The binder covered a surface of a bacterial cell wall-associated hydrolase made up of several strands, the loops beside them and parts of nearby helices. It was a 67-residue minibinder that met this surface with two helices.

Target sequence: MIDIPPHFFEVTYQGAHYPGSPKVNGLQGGANCQVFAYELLRHHGLKVPDFRSSDLWEDTIHTQQVTHLQPLDILLWNKTPNSWGAHVGVYIGNNQAVHLSKVNHTAVIWTLEHFLEQPAYKVFIGAKRILNNDA

Starting binder sequence: QDNYERMKRAIERAFEVIGEMLKEAKSPEERREAERYLRNKTRYARAFERETAEVLRRRARRRRGRQ

All structures and binding effects were computed, and would need confirming by experiment. Each trial added mutations to the template, meaning the best design up to that point. Residues named here with numbers up to 55 belong to the binder, and all higher ones to the target.

In trial 1, K41R raised predicted binding and entered the template. Both lysine and arginine at this helix 2 position hydrogen-bonded to the backbone of target F124 and I125. Arginine's broader guanidinium group may have engaged the backbone carbonyls with better geometry.

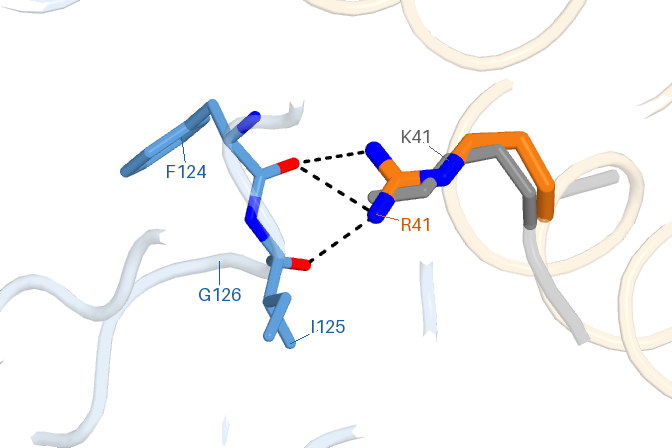
K41R, with the old side chain in gray, the new one in orange and target F124, I125 and G126 in blue. The close-ups each come from a single predicted structure, whose polar contacts are dashed; the text follows the consensus of the predictions, so the two can differ.

After Y37W/T52Q in trial 2, the binder showed a large loss in predicted affinity. On helix 2, tryptophan kept the tyrosine's contacts with target P81 and N82, whereas glutamine lost the threonine's hydrogen bond to target H68 and only grazed it. The trial could not separate the two effects.

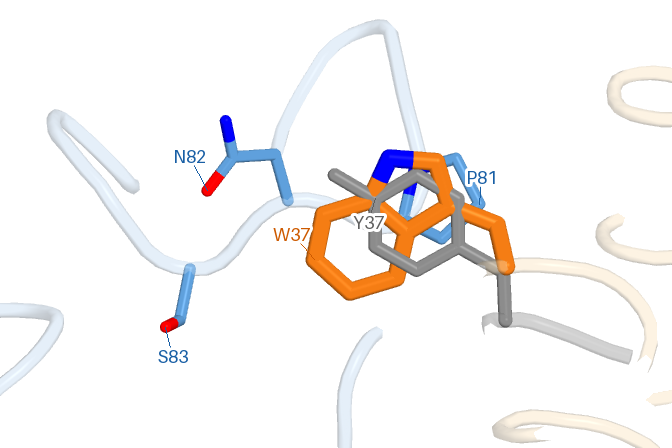
Y37W beside target P81, N82 and S83.

According to the prediction for trial 3, T52L made the binder far worse at holding the target. Leucine could not hydrogen-bond to target H68 and found no lasting contact, and binder F48 also lost touch with H68. Position 52 thus appeared to need a short polar side chain.

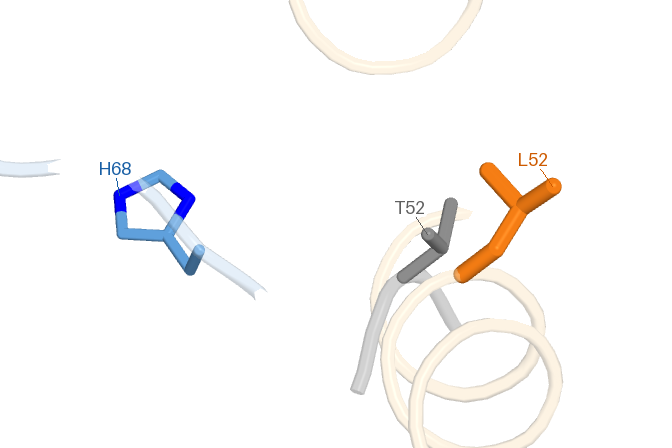
T52L beside target H68.

Trial 4 introduced M7V, and computed affinity fell. Methionine on helix 1 had rested against target L69 and F124, but valine reached only L69, probably because it was too short. A new contact between binder N3 and L69 did not compensate.

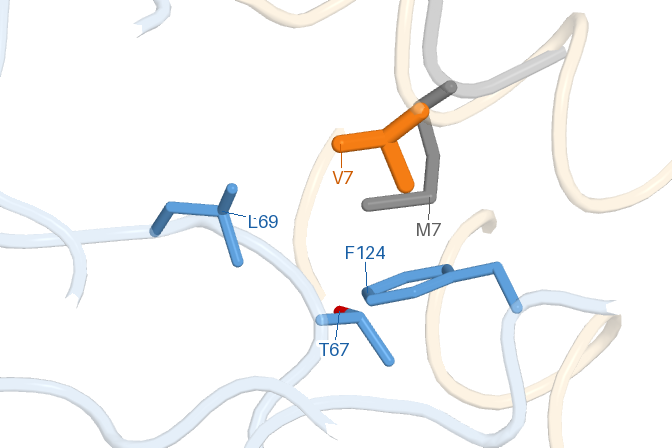
M7V with target T67, L69 and F124.

The A47L variant of trial 5 was predicted to be a better binder than the template, and replaced it. Alanine on helix 2 had scarcely reached target T67, while leucine lay against Q65, V66 and T67. The larger nonpolar side chain presumably filled unused space at the interface.

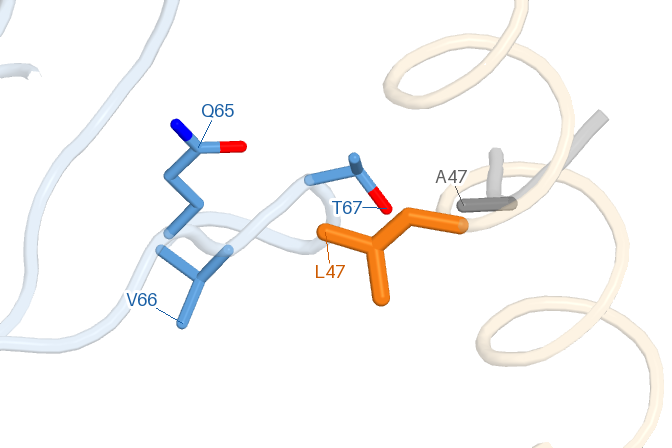
A47L with target Q65, V66 and T67.

Trial 6 set R9G against the template, now carrying K41R/A47L, and predicted binding was tied. Arginine on helix 1 had only brushed target E113, so little seemed to be lost when glycine made no stable contact. The mutation was not kept.

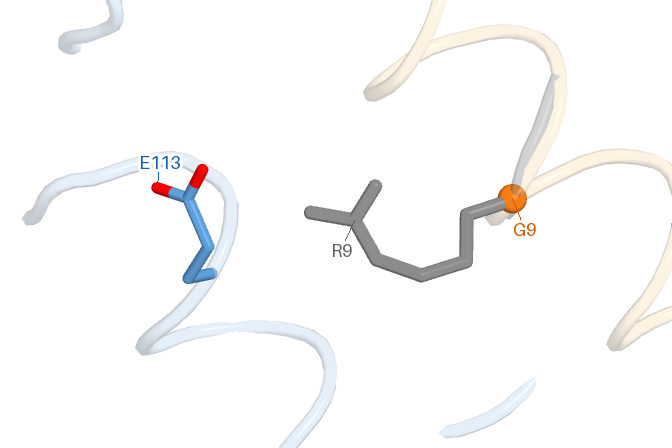
R9G near target E113.

With V55L in trial 7, predicted binding stayed put, as did the template. Valine on helix 2 had leaned on target H68 and leucine only skimmed it, suggesting that this contact contributed little.

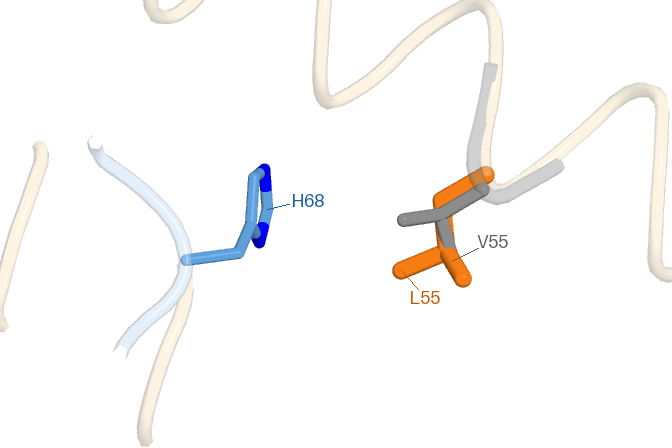
V55L near target H68.

After E51F in trial 8, the binder showed a steep drop in modelled affinity. Glutamate on helix 2 had hydrogen-bonded to the target T67 side chain and to the backbone of T67 and H68. Phenylalanine sat against H68 but could make none of these bonds, which probably explained the loss.

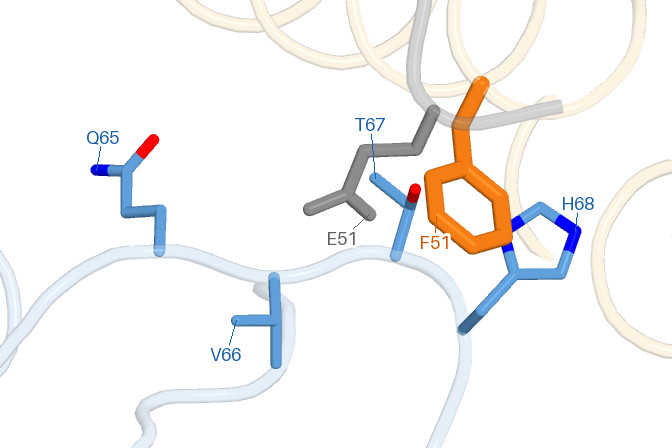
E51F with target Q65, V66, T67 and H68.

In trial 9, Y37S was predicted to weaken the binder's hold. Tyrosine had covered target P81 and N82, whereas serine touched only P81, and binder M21 lost its contact with that proline. Although binder E33 gained a hydrogen bond to N82, this loop seemed better served by the broad tyrosine ring.

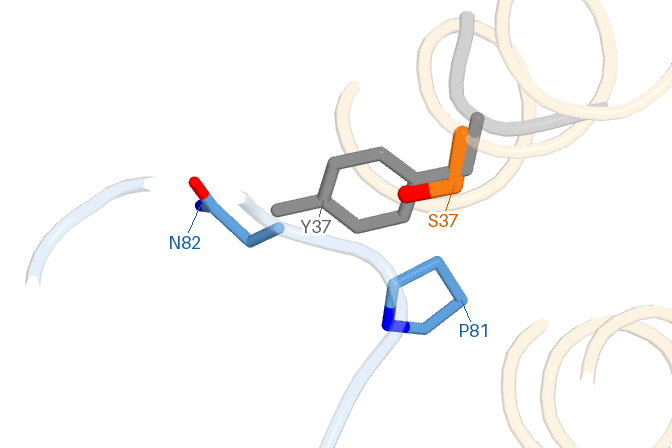
Y37S beside target P81 and N82.

Trial 10 modified the binder through Y37I/L47F, and computed affinity fell sharply. In the template, Y37 met target P81 and N82, and L47 met target Q65, V66 and T67. The variant could not be placed reliably on the target, so contacts offered no explanation and neither mutation could be singled out.

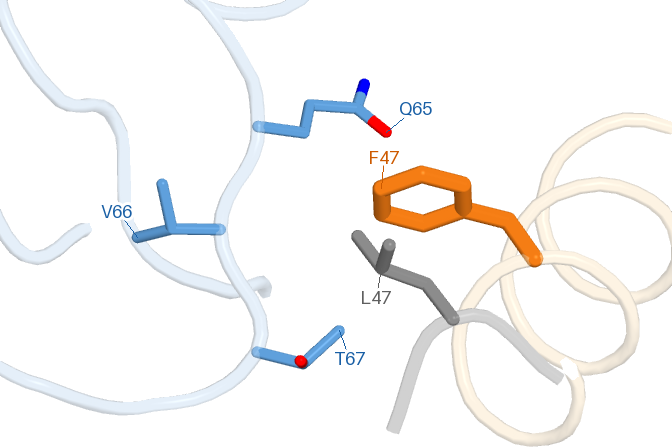
L47F with target Q65, V66 and T67.

The R13L/E51R variant of trial 11 was predicted to be a far worse binder than the template. Leucine on helix 1 lost the faint contacts of R13 with target L116 and K122. R51 only brushed target T67 and H68, and the binder shifted on the target. Loss of the glutamate's hydrogen bonds was a plausible cause, given E51F, though R13L may have contributed.

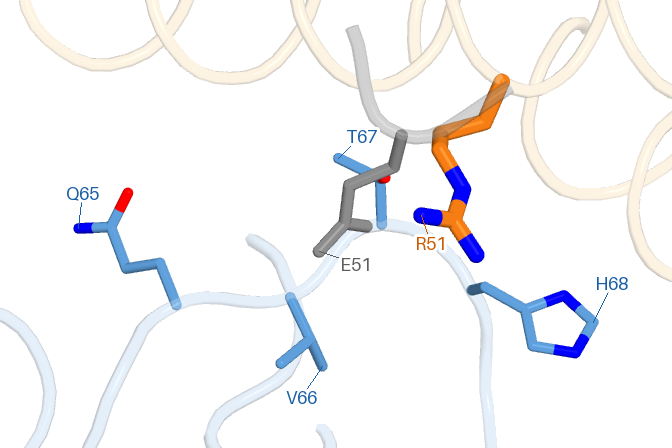
E51R with target Q65, V66, T67 and H68.

Trial 12 compared M7T with the template, and the predicted advantage went to the template. Methionine there contacted target T67, L69 and F124, while threonine hardly reached T67. New contacts from binder N3 to target Y91 and from binder R6 to target E113 did not make up the difference. As with valine, a short branched side chain seemed unable to span this patch.

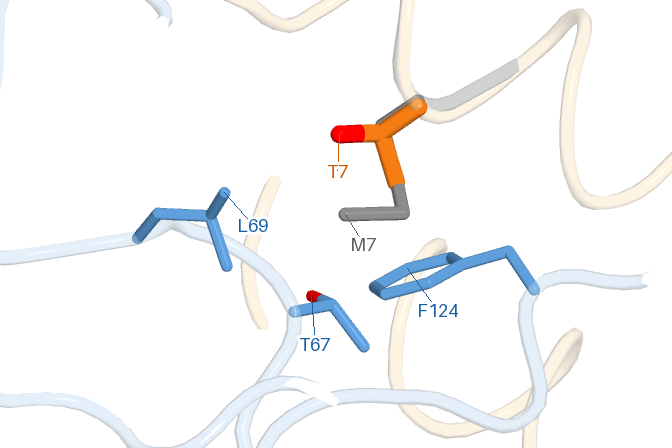
M7T with target T67, L69 and F124.

R13W, in trial 13, left predicted binding about level and was not retained. Arginine had lightly touched target L116 and K122, and tryptophan formed a hydrogen bond to the K122 backbone. The contacts did not show why this brought no gain.

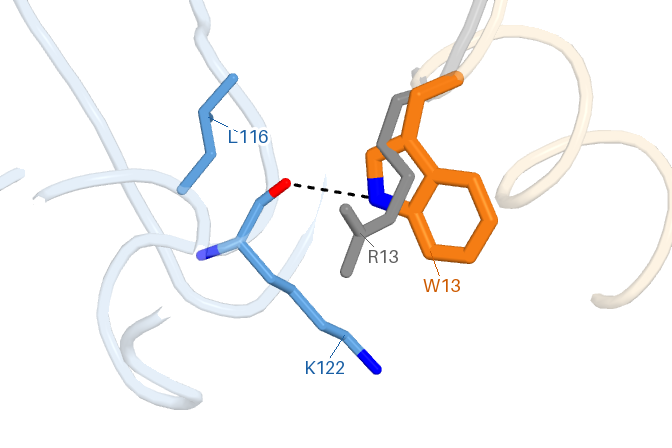
R13W near target L116 and K122.

After M21W in trial 14, the binder showed a large loss in computed affinity. Methionine on helix 1 had rested on target P81, and tryptophan reached T80 as well. Binder V17 lost target V123, while binder R6 and Y44 gained contacts with target E113 and Q65, respectively. The bulky indole may have disturbed the seating of helix 1, but the contacts did not account for so large a drop.

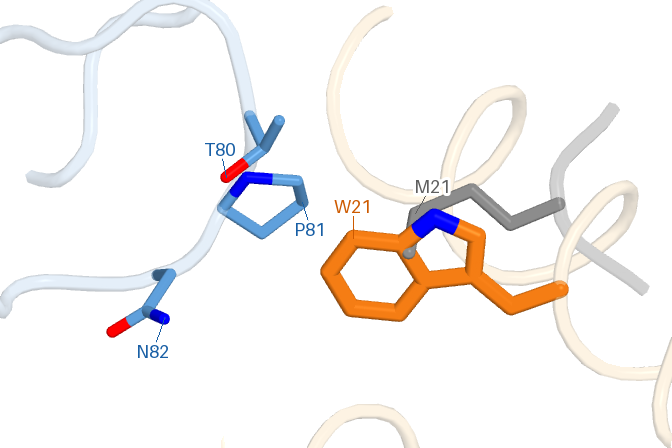
M21W beside target T80, P81 and N82.

According to the prediction for trial 15, V55T made the binder no better or worse at holding the target, and the template stood. Threonine loosened the valine's contact with target H68, while binder F48 gained one there. Together with V55L, this suggested a tolerant position.

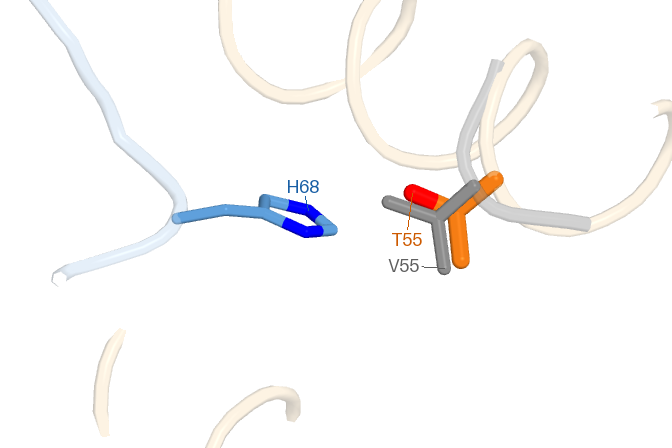
V55T near target H68.

Trial 16 introduced R6F/R46K, and predicted affinity rose, so both mutations were carried forward. R6 on helix 1 had formed a hydrogen bond with target N95 and a salt bridge with E113. Phenylalanine instead nestled among target W77, L112, L116 and F124, while binder N3 and R9 gained contacts with target L69 and L116, respectively. Position 46 on helix 2 had no persistent target contact before or after. Burial of the aromatic ring was therefore the likelier cause, although neither mutation was tested alone.

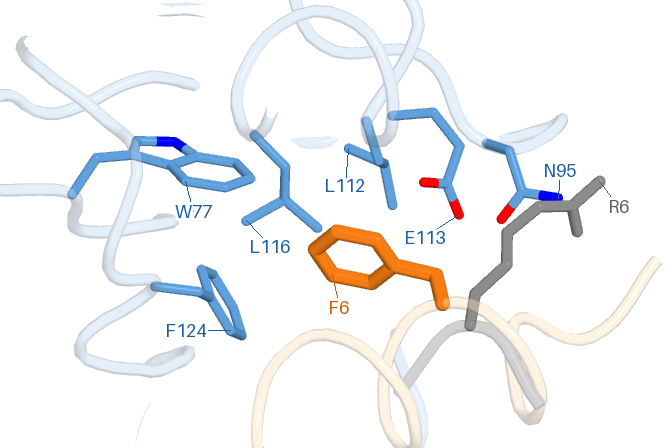
R6F with target W77, N95, L112, E113, L116 and F124.

The N3T/F48H variant of trial 17 was predicted to be about as good a binder as the template, and was not adopted. In the N-terminal loop, threonine kept the asparagine's contact with target L69 and added Y91. On helix 2, histidine kept the phenylalanine's contact with target T67 but lost H68. The two effects may have been small or may have cancelled.

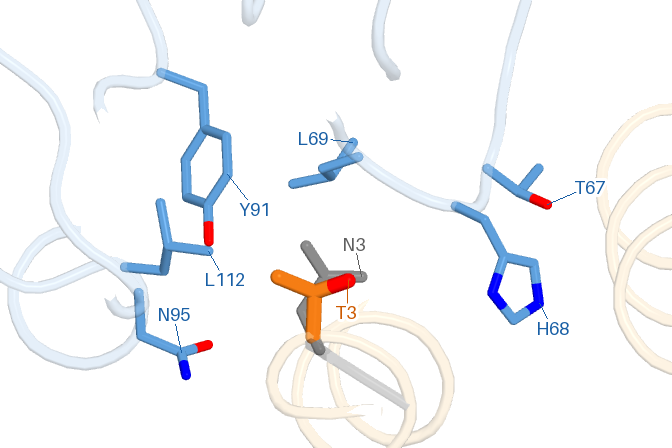
N3T near target residues including L69, Y91 and N95.

The best design overall carried R6F/K41R/R46K/A47L. It was predicted to bind far better than the starting design, and its interface was modelled with confidence.

Final binder sequence: QDNYEFMKRAIERAFEVIGEMLKEAKSPEERREAERYLRNRTRYAKLFERETAEVLRRRARRRRGRQ

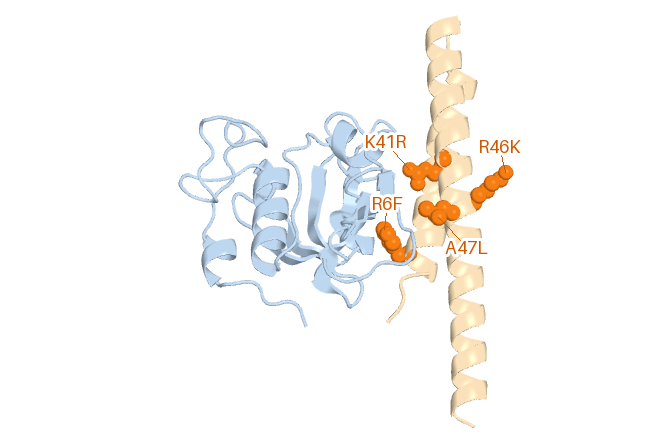
The final complex, with the target in pale blue, the binder in pale orange and the R6F/K41R/R46K/A47L side chains as orange spheres.

Taken together, the predictions favored nonpolar side chains with enough reach to cover the target surface. These were methionine at binder position 7 against target L69 and F124, leucine at 47 along target Q65 to T67, and probably phenylalanine at 6 among target W77, L112, L116 and F124. They also favored specific hydrogen-bonding partners: arginine at 41 for the backbone of target F124 and I125, glutamate at 51 for T67 and H68, and threonine at 52 for H68. Around target P81, binder M21 and Y37 were the best of the residues tried. Binder Y44 lay against target W57 and G126 and bonded to the backbone of V66 and A127, but was never varied, while positions 9, 13 and 55 tolerated the single mutations tested. The predictions argued against short side chains at 7 or 37, tryptophan at 21, and replacements that gave up the hydrogen bonds at 51 or 52.